Redesigning a minibinder against a bacterial nucleoside-diphosphate kinase

The target is a bacterial nucleoside-diphosphate kinase, and the binder is an 87-residue helical miniprotein. All structures and outcomes here are computed predictions, not assay measurements.

Target sequence: MINFLPRCEQNNYYKPSFQAYEKTFVMLKPDSFKRSLDGKIMESLKAKNLDVLKQWEGIAPREKLEGNYIQHKNKSFFKEWIDFLLSGKVRALLVGGEDAISEINNLKKSIRSSYAPGEKRFNLIHSSDDADNAKREIKNFFDIEI

Starting binder: MSEEELEEEELEEIYEELREELKEFFEENGGNKEKAIDLILRYVKKMRPVNDDFEEIVFHIYDILDDILGEDKAFDYMDDLMDRLDQ

This is the structural model for those sequences.
């Protein structure tokens, strides 16, 4: 009797303890380093209440970049886009926190607005569009299942 | 202010008008790509007297679409825009 009623009632009334904790993929593109904006971008990110869980910096392997954009492999500008990303240093980040996907997407827009809109295909920073893209990009780049 | 700086301000105003109109368009119409491209092309006609760099215009429009729709959908527009503008 106790197990039947209290458990049913408690389950129906119980709220999950965590809401909206998310993980997202962020990449500072080669133009952010060329323009010496990498430090300011990281300052802006760290000012958010978000966690940098993992980072990697260097000339990214071609296959990692192509994997992040695999759905666009057949588009006319794909090679040019990948060649741009290979043109210099990048910094890949695994970022976590409450509403991290939307928080980082808003930060990306603010960064682009603050530092004059770009040159053509050079727009400083990538962030995952949504949770499905974040899962795929993090798995592809960092080999981490979320 | 130099003539180049005035042209740059004019282009920024046109891009900002396009950005606001695309935001409203997508809120009202969802994702009708053909109509969105028609709207974009009207703004490109305003830009060409001020800027002949076709590729620069297209990638700036990509940035606007990325901000509104996300990167995957913005990429889907790019090939169609290039085809329609590359007459």
């Amino acid at each position: 009797m106790i197990n039947f009623l209290p458990r049913c009632e408690q389950n129906n009334y119980y709220k999950p303890s965590f809401q909206a904790y998310e993980k997202t993929f962020v990449m500072l593109k080669p133009d952010s380093f060329k323009r010496s904006l990498d430090g300011k971008i990281m300052e802006s990110l760290k000012a958010k209440n978000l966690d940098v869980l993992k980072q990697w910096e260097g000339i990214a392997p071609r296959e990692k970049l192509e994997g992040n954009y695999i759905q666009h492999k057949n588009k006319s500008f794909f090679k040019e886009w990948i060649d741009f990303l290979l043109s210099g240093k990048v910094r890949a980040l695994l970022v976590g926190g409450e509403d991290a996907i939307s928080e980082i997407n808003n930060l990306k827009k603010s960064i682009r607005s603050s530092y004059a809109p770009g040159e053509k295909r050079f727009n400083l920073i990538h962030s995952s569009d949504d949770a499905d893209n974040a899962k795929r990009e993090i798995k592809n780049f960092f080999d981490i299942e979320i | 202010m130099s003539e180049e700086e005035l042209e740059e301000e004019e282009l920024e105003e046109i891009y900002e008008e396009l950005r606001e109109e695309l935001k409203e368009f997508f809120e009202e119409n969802g994702g009708n790509k053909e109509k969105a491209i028609d709207l974009i092309l009207r703004y490109v006609k305003k830009m060409r007297p001020v800027n002949d760099d076709f590729e620069e215009i297209v990638f700036h429009i990509y940035d606007i679409l990325d901000d509104i729709l996300g990167e995957d959908k913005a990429f889907d527009y790019m090939d169609d825009l290039m085809d329609r503008l590359d007459q």

The binder docks through helices 3 and 4. Its F59, Y62, F75 and M78 rest on an aromatic patch that includes target F77 and W81, while acidic side chains pair with target K75, K108, R112 and R121. Each variant makes replacements in the binder and is compared with the parent sequence, the best design so far.

1. What does R48K/Y62F do? R48, in helix 2, has no steady target contact, and Y62, in helix 3, leans on target W81. Result: The variant is predicted to bind far more tightly and becomes the parent sequence. F62 meets target F77 as well as W81, and binder F59 gains target F84 and F122. Dropping the hydroxyl may suit this nonpolar patch, though R48K could also contribute.

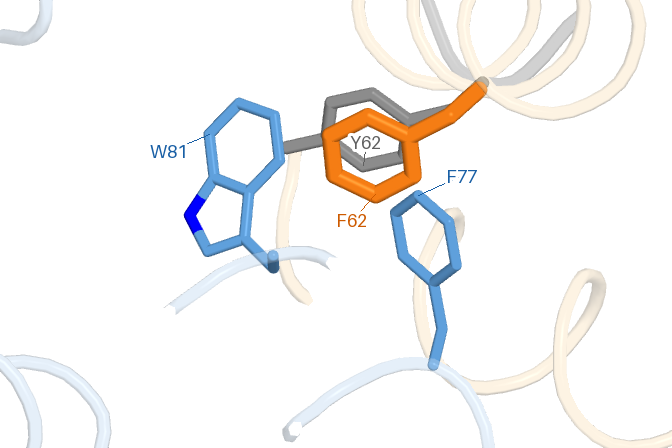
Y62F beside target F77 and W81, with the old binder laid onto the new pose (old side chain gray, new orange, target blue). The close-ups each come from a single predicted structure, whose polar contacts are dashed; some don't hold up in repeat predictions, and the text doesn't count them.

2. How does D53T/E56L fare? D53 lies in a loop with no lasting target contact, and E56, in helix 3, grazes target K120. Result: Predicted affinity is about the same, so the parent sequence stays. Neither new residue holds a contact, suggesting that these acids contribute little.

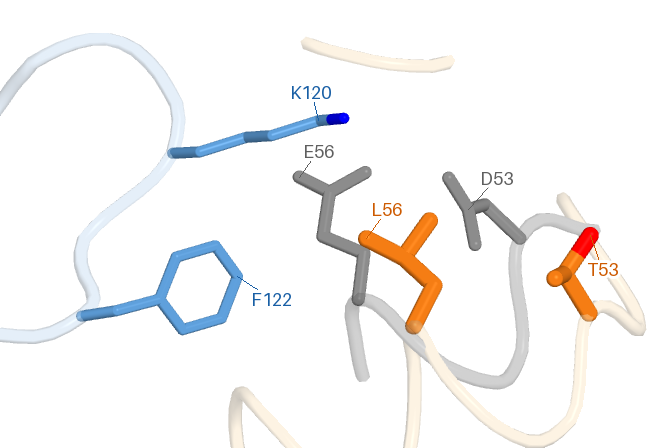
E56L and D53T with target K120 and F122.

3. What happens with E12T/F75S? E12, in helix 1, touches target P117, while F75, in helix 4, nestles among target Y69, H72, F77 and W81. Result: The pair is predicted to be severely damaging, and no reliable binding arrangement emerges. Serine probably cannot fill the space the ring leaves, although E12T is not tested separately.

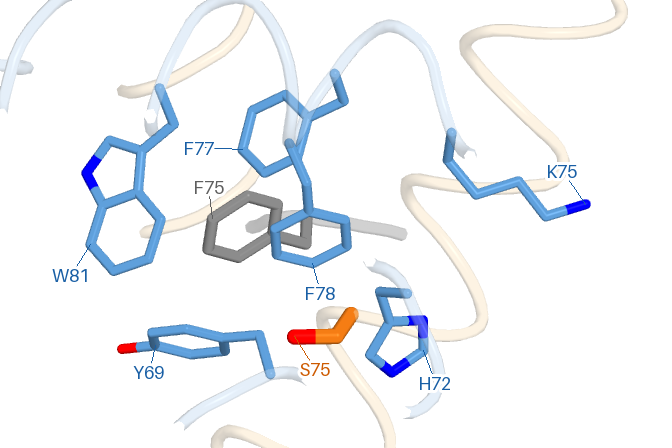
F75S with target Y69, H72, K75, F77, F78 and W81.

4. What about H60N/M78L? H60, in helix 3, lies against target R121 and hydrogen-bonds to it. M78, in helix 4, touches target F77. Result: This variant underperforms in silico. N60 shifts to target K120, L78 keeps F77, and binder F59 loses target E80 and F84. Either replacement might unsettle the packing.

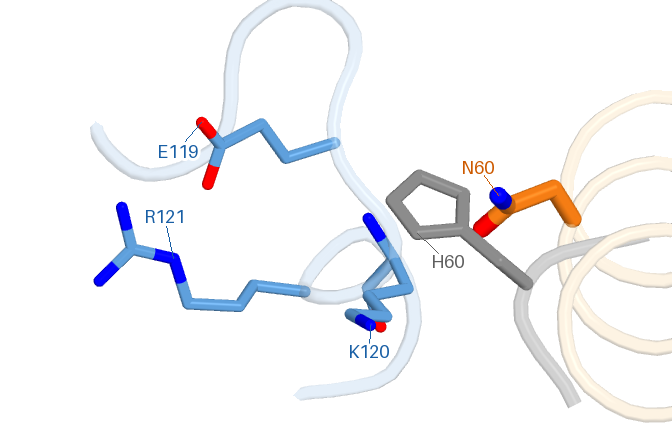
H60N near target E119, K120 and R121.

5. Where does D53G/E71R lead? D53 has no stable partner, whereas E71, in helix 4, packs against target Y69 and hydrogen-bonds to it. Result: The variant is expected to reduce affinity sharply, and its placement on the target is uncertain. A positive charge may be unwelcome near target K29, or glycine may loosen the binder's loop.

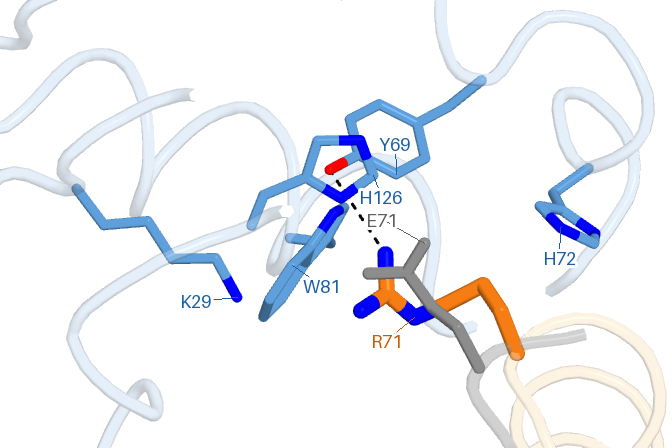
E71R with target K29, Y69, H72, W81 and H126.

6. How does E8R/D66Q compare? E8, in helix 1, skims target G118 and E119, and D66, in helix 3, forms a salt bridge with target R112. Result: Weaker binding is predicted. R8 grazes target E119, and Q66 only brushes target K29, R112 and N123. Losing the charge pair is a plausible cause.

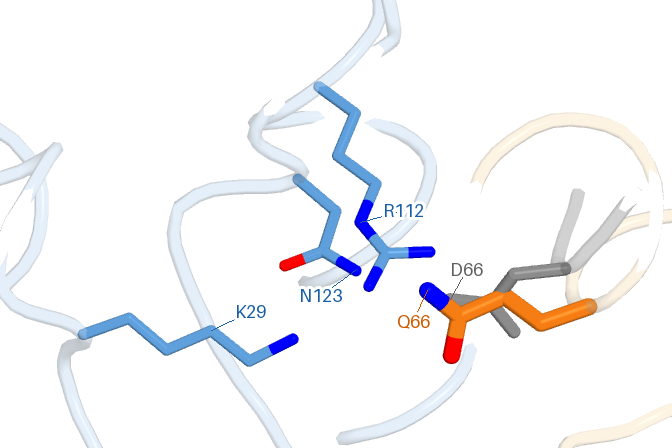
D66Q near target K29, R112 and N123.

7. What follows from E12D/E71P? E12 rests on target P117, and E71 hydrogen-bonds to target Y69. Result: The combination is predicted to be damaging. D12 just reaches target G118, P71 lies against target D129, and binder F75 loses target Y69. Proline cannot reproduce glutamate's hydrogen bond, which may account for part of the decline.

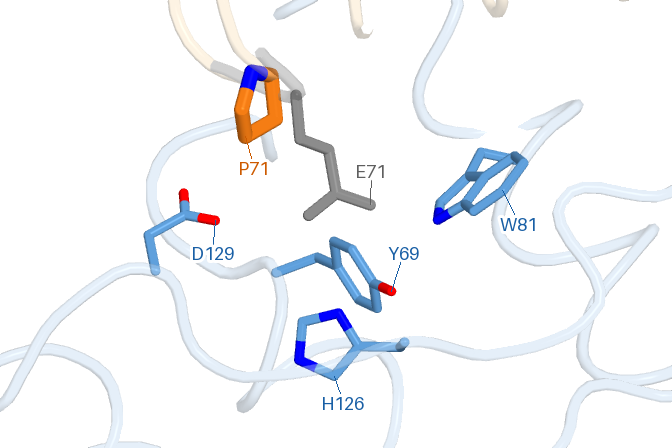
E71P with target Y69, W81, H126 and D129.

8. What is the effect of F59N/E71Y? F59, in helix 3, spans target F77, E80, W81, F84 and F122, while E71 engages target Y69. Result: The variant is predicted to bind more weakly. Y71 gains hydrogen bonds to target D129, N133, R136 and E137, but N59 retains only target F77 and F122. The lost aromatic packing may outweigh the new polar contacts.

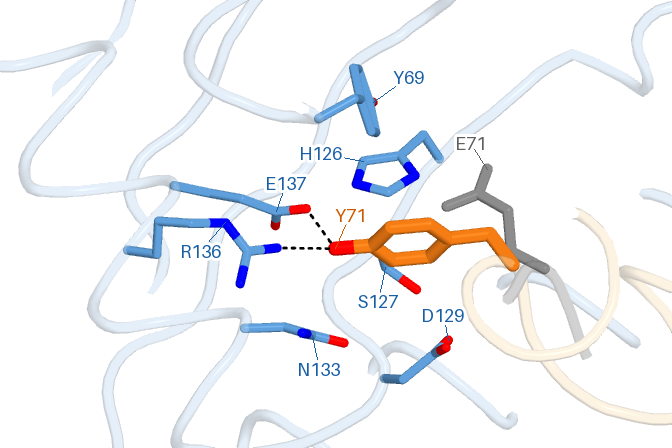
E71Y with target Y69, H126, D129, N133, R136 and E137.

9. How does E12D/F62L turn out? E12 touches target P117, and F62 sits against target F77 and W81. Result: It underperforms badly in silico. Neither new residue keeps a steady contact, and binder F59 loses target F77 and F84. Leucine is nonpolar too, so a ring's reach and flat face may be what matters, though E12D could share the blame.

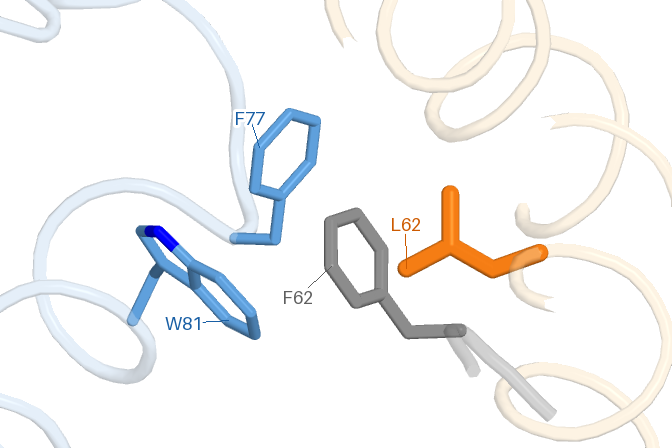
F62L beside target F77 and W81.

10. What comes of E8M/D63N? E8 lightly touches target G118 and E119, and D63, in helix 3, lies against target F122 and N123. Result: These replacements are expected to reduce affinity. M8 has no lasting contact, while N63 hydrogen-bonds to target N123 and the backbone of target R121. Binder E55 comes near the like-charged target E80, but the contacts offer no clear explanation.

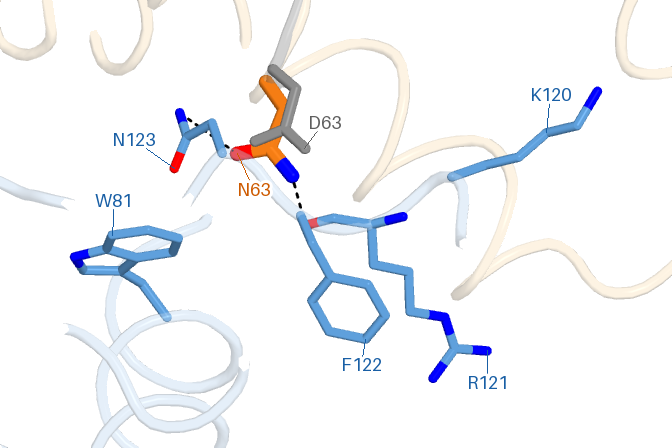
D63N with target W81, K120, R121, F122 and N123.

11. What does E56D/D63G bring? E56 grazes target K120, and D63 meets target F122 and N123. Result: The pair is predicted to be advantageous and is carried forward. D56 forms a salt bridge with target R121, and G63 makes a backbone hydrogen bond with target N123. Binder F59 also gains target R121, and binder D66 bonds to N123. Removing a side chain may let helix 3 settle against this loop, but the salt bridge could matter as much.

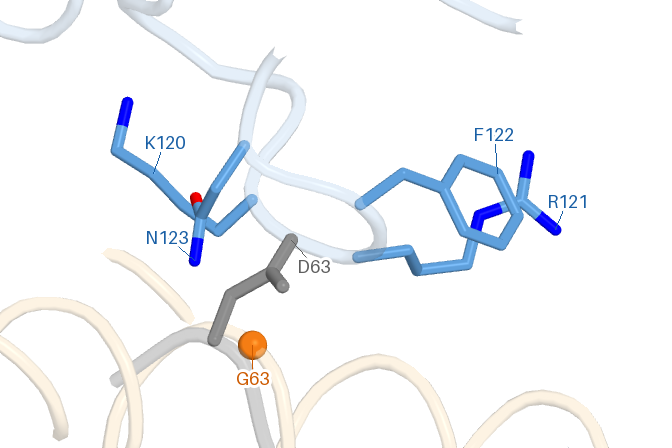
D63G with target K120, R121, F122 and N123.

12. How does F59E/M82Q perform? F59 covers target F77, E80, W81, F84, R121 and F122, while M82, in helix 4, touches target S76. Result: Much weaker binding is predicted. E59 keeps only target R121, now through a salt bridge, and Q82 skims target F77. A charge pair seems a poor exchange for a ring in this largely aromatic site, although M82Q may add to the loss.

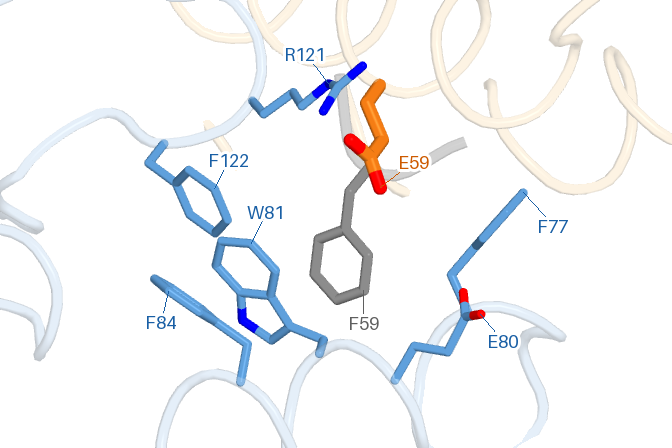
F59E with target F77, E80, W81, F84, R121 and F122.

13. What does V58L do? V58, in helix 3, rests on target F77. Result: The replacement is expected to enhance affinity and joins the parent sequence. L58 makes only glancing contact with target F77, so the contacts do not explain the gain. Leucine favors helices more than valine does and may steady helix 3.

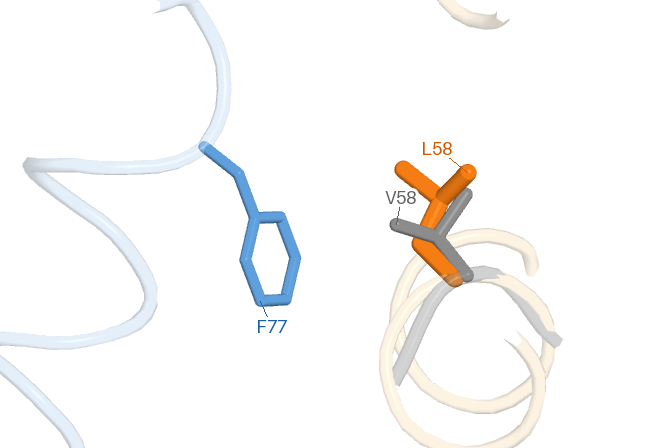
V58L beside target F77.

14. What happens with E4K/H60N? E4, in helix 1, has no regular target partner, and H60 lies against target R121. Result: The variant underperforms in silico. K4 remains unengaged, while N60 touches target K120 and R121 and bonds to the R121 backbone. Binder G63 loses its bond to target N123, perhaps offsetting those gains.

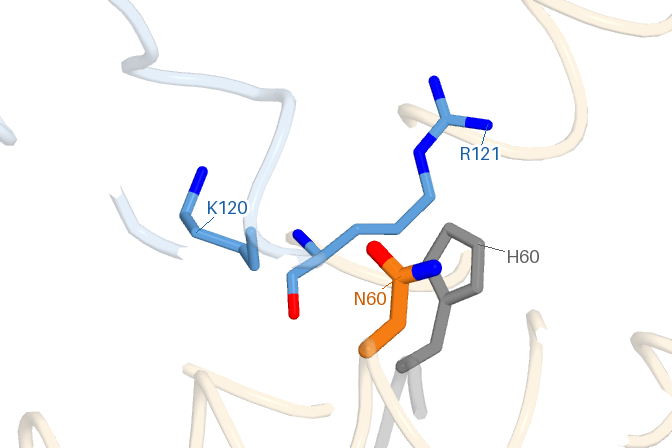
H60N with target K120 and R121.

15. How does E55Y/M82F fare? E55, in helix 3, sits near the like-charged target E80, and M82 touches target S76 and F77. Result: Both together are predicted to be tolerated, with no clear gain, and the parent sequence stays. Y55 rests on target E80, and F82 keeps methionine's partners. These edge positions appear to have room for rings without needing them.

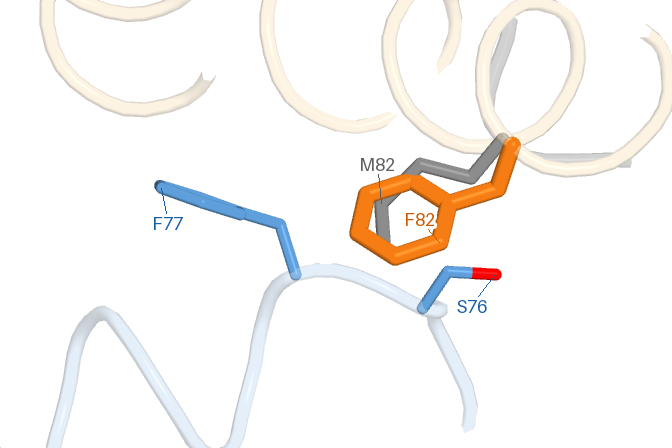
M82F beside target S76 and F77.

16. What does H60N do alone? H60 packs against target R121. Result: On its own, it is predicted to be damaging. N60 moves to target K120, binder F59 loses target F122, and binder G63 and D66 lose their bonds to target N123. Every variant carrying H60N has fallen behind, suggesting that histidine's ring seats helix 3 better than an amide does.

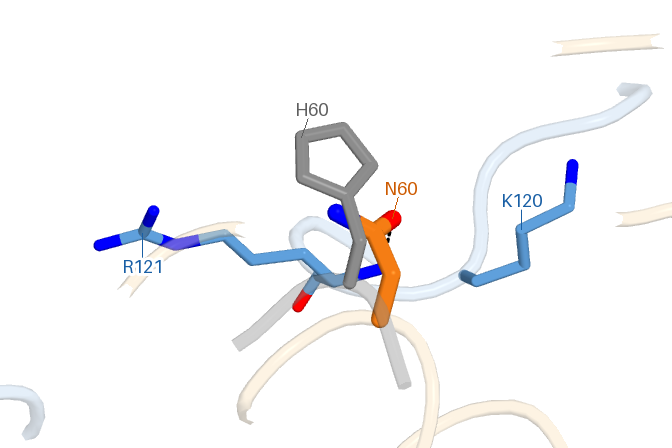
H60N near target K120 and R121.

17. What about D79E? D79, in helix 4, touches target K75 and hydrogen-bonds to both the side chain and backbone of target S76. Result: This variant is predicted to bind more weakly. E79 keeps the bonds to S76 but loses the K75 contact. The charge is unchanged, so the longer side chain may fit less comfortably.

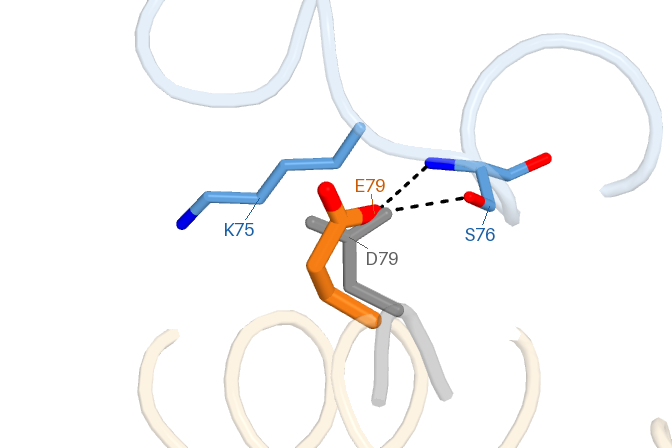
D79E beside target K75 and S76.

18. How does E10I/D79E compare? E10, in helix 1, has no steady target contact, and D79 engages target K75 and S76. Result: The pair is expected to reduce affinity. I10 stays unengaged, and this time E79 retains both partners. Losing K75 therefore seems an insufficient explanation for glutamate's showing, and its extra length or flexibility remains a possibility.

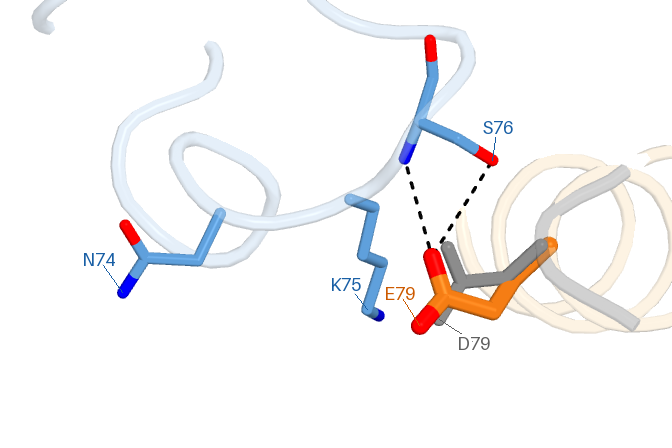
D79E with target N74, K75 and S76.

The best design overall comes from variant 13. It carries R48K/E56D/V58L/Y62F/D63G and is predicted to bind far more tightly than the starting design, with a confidently modelled interface.

Final binder: MSEEELEEEELEEIYEELREELKEFFEENGGNKEKAIDLILRYVKKMKPVNDDFEDILFHIFGILDDILGEDKAFDYMDDLMDRLDQ

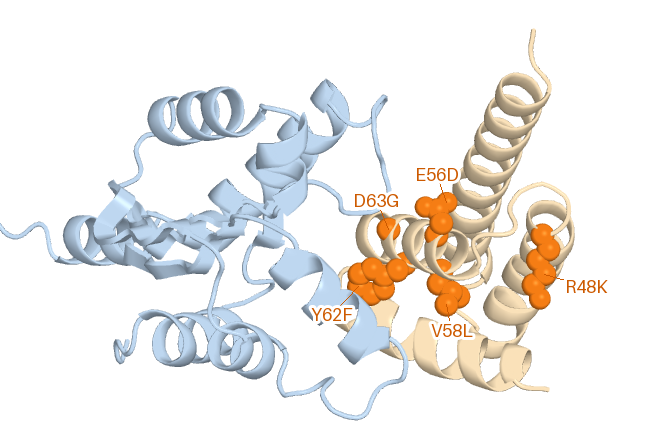
The final complex, with the target pale blue, the binder pale orange and side chains that differ from the start as orange spheres.

What does this target want? The predictions favor phenylalanine at binder positions 59, 62 and 75, covering the patch around target F77 and W81. Around that core, they favor D66 paired with target R112, E71 bonded to target Y69, and the D56/G63 combination facing target R121 and N123. Most of these preferences are inferred from paired replacements. Single replacements give more direct support for leucine over valine at binder position 58, histidine over asparagine at 60, and aspartate over glutamate at 79.

The predictions argue against small or polar substitutes for the core rings, and probably against arginine or proline at binder position 71 or a neutral amide at 66. Binder positions 55 and 82 appear to accept aromatic side chains, and extra hydrogen bonds alone are no sure route to better predicted affinity.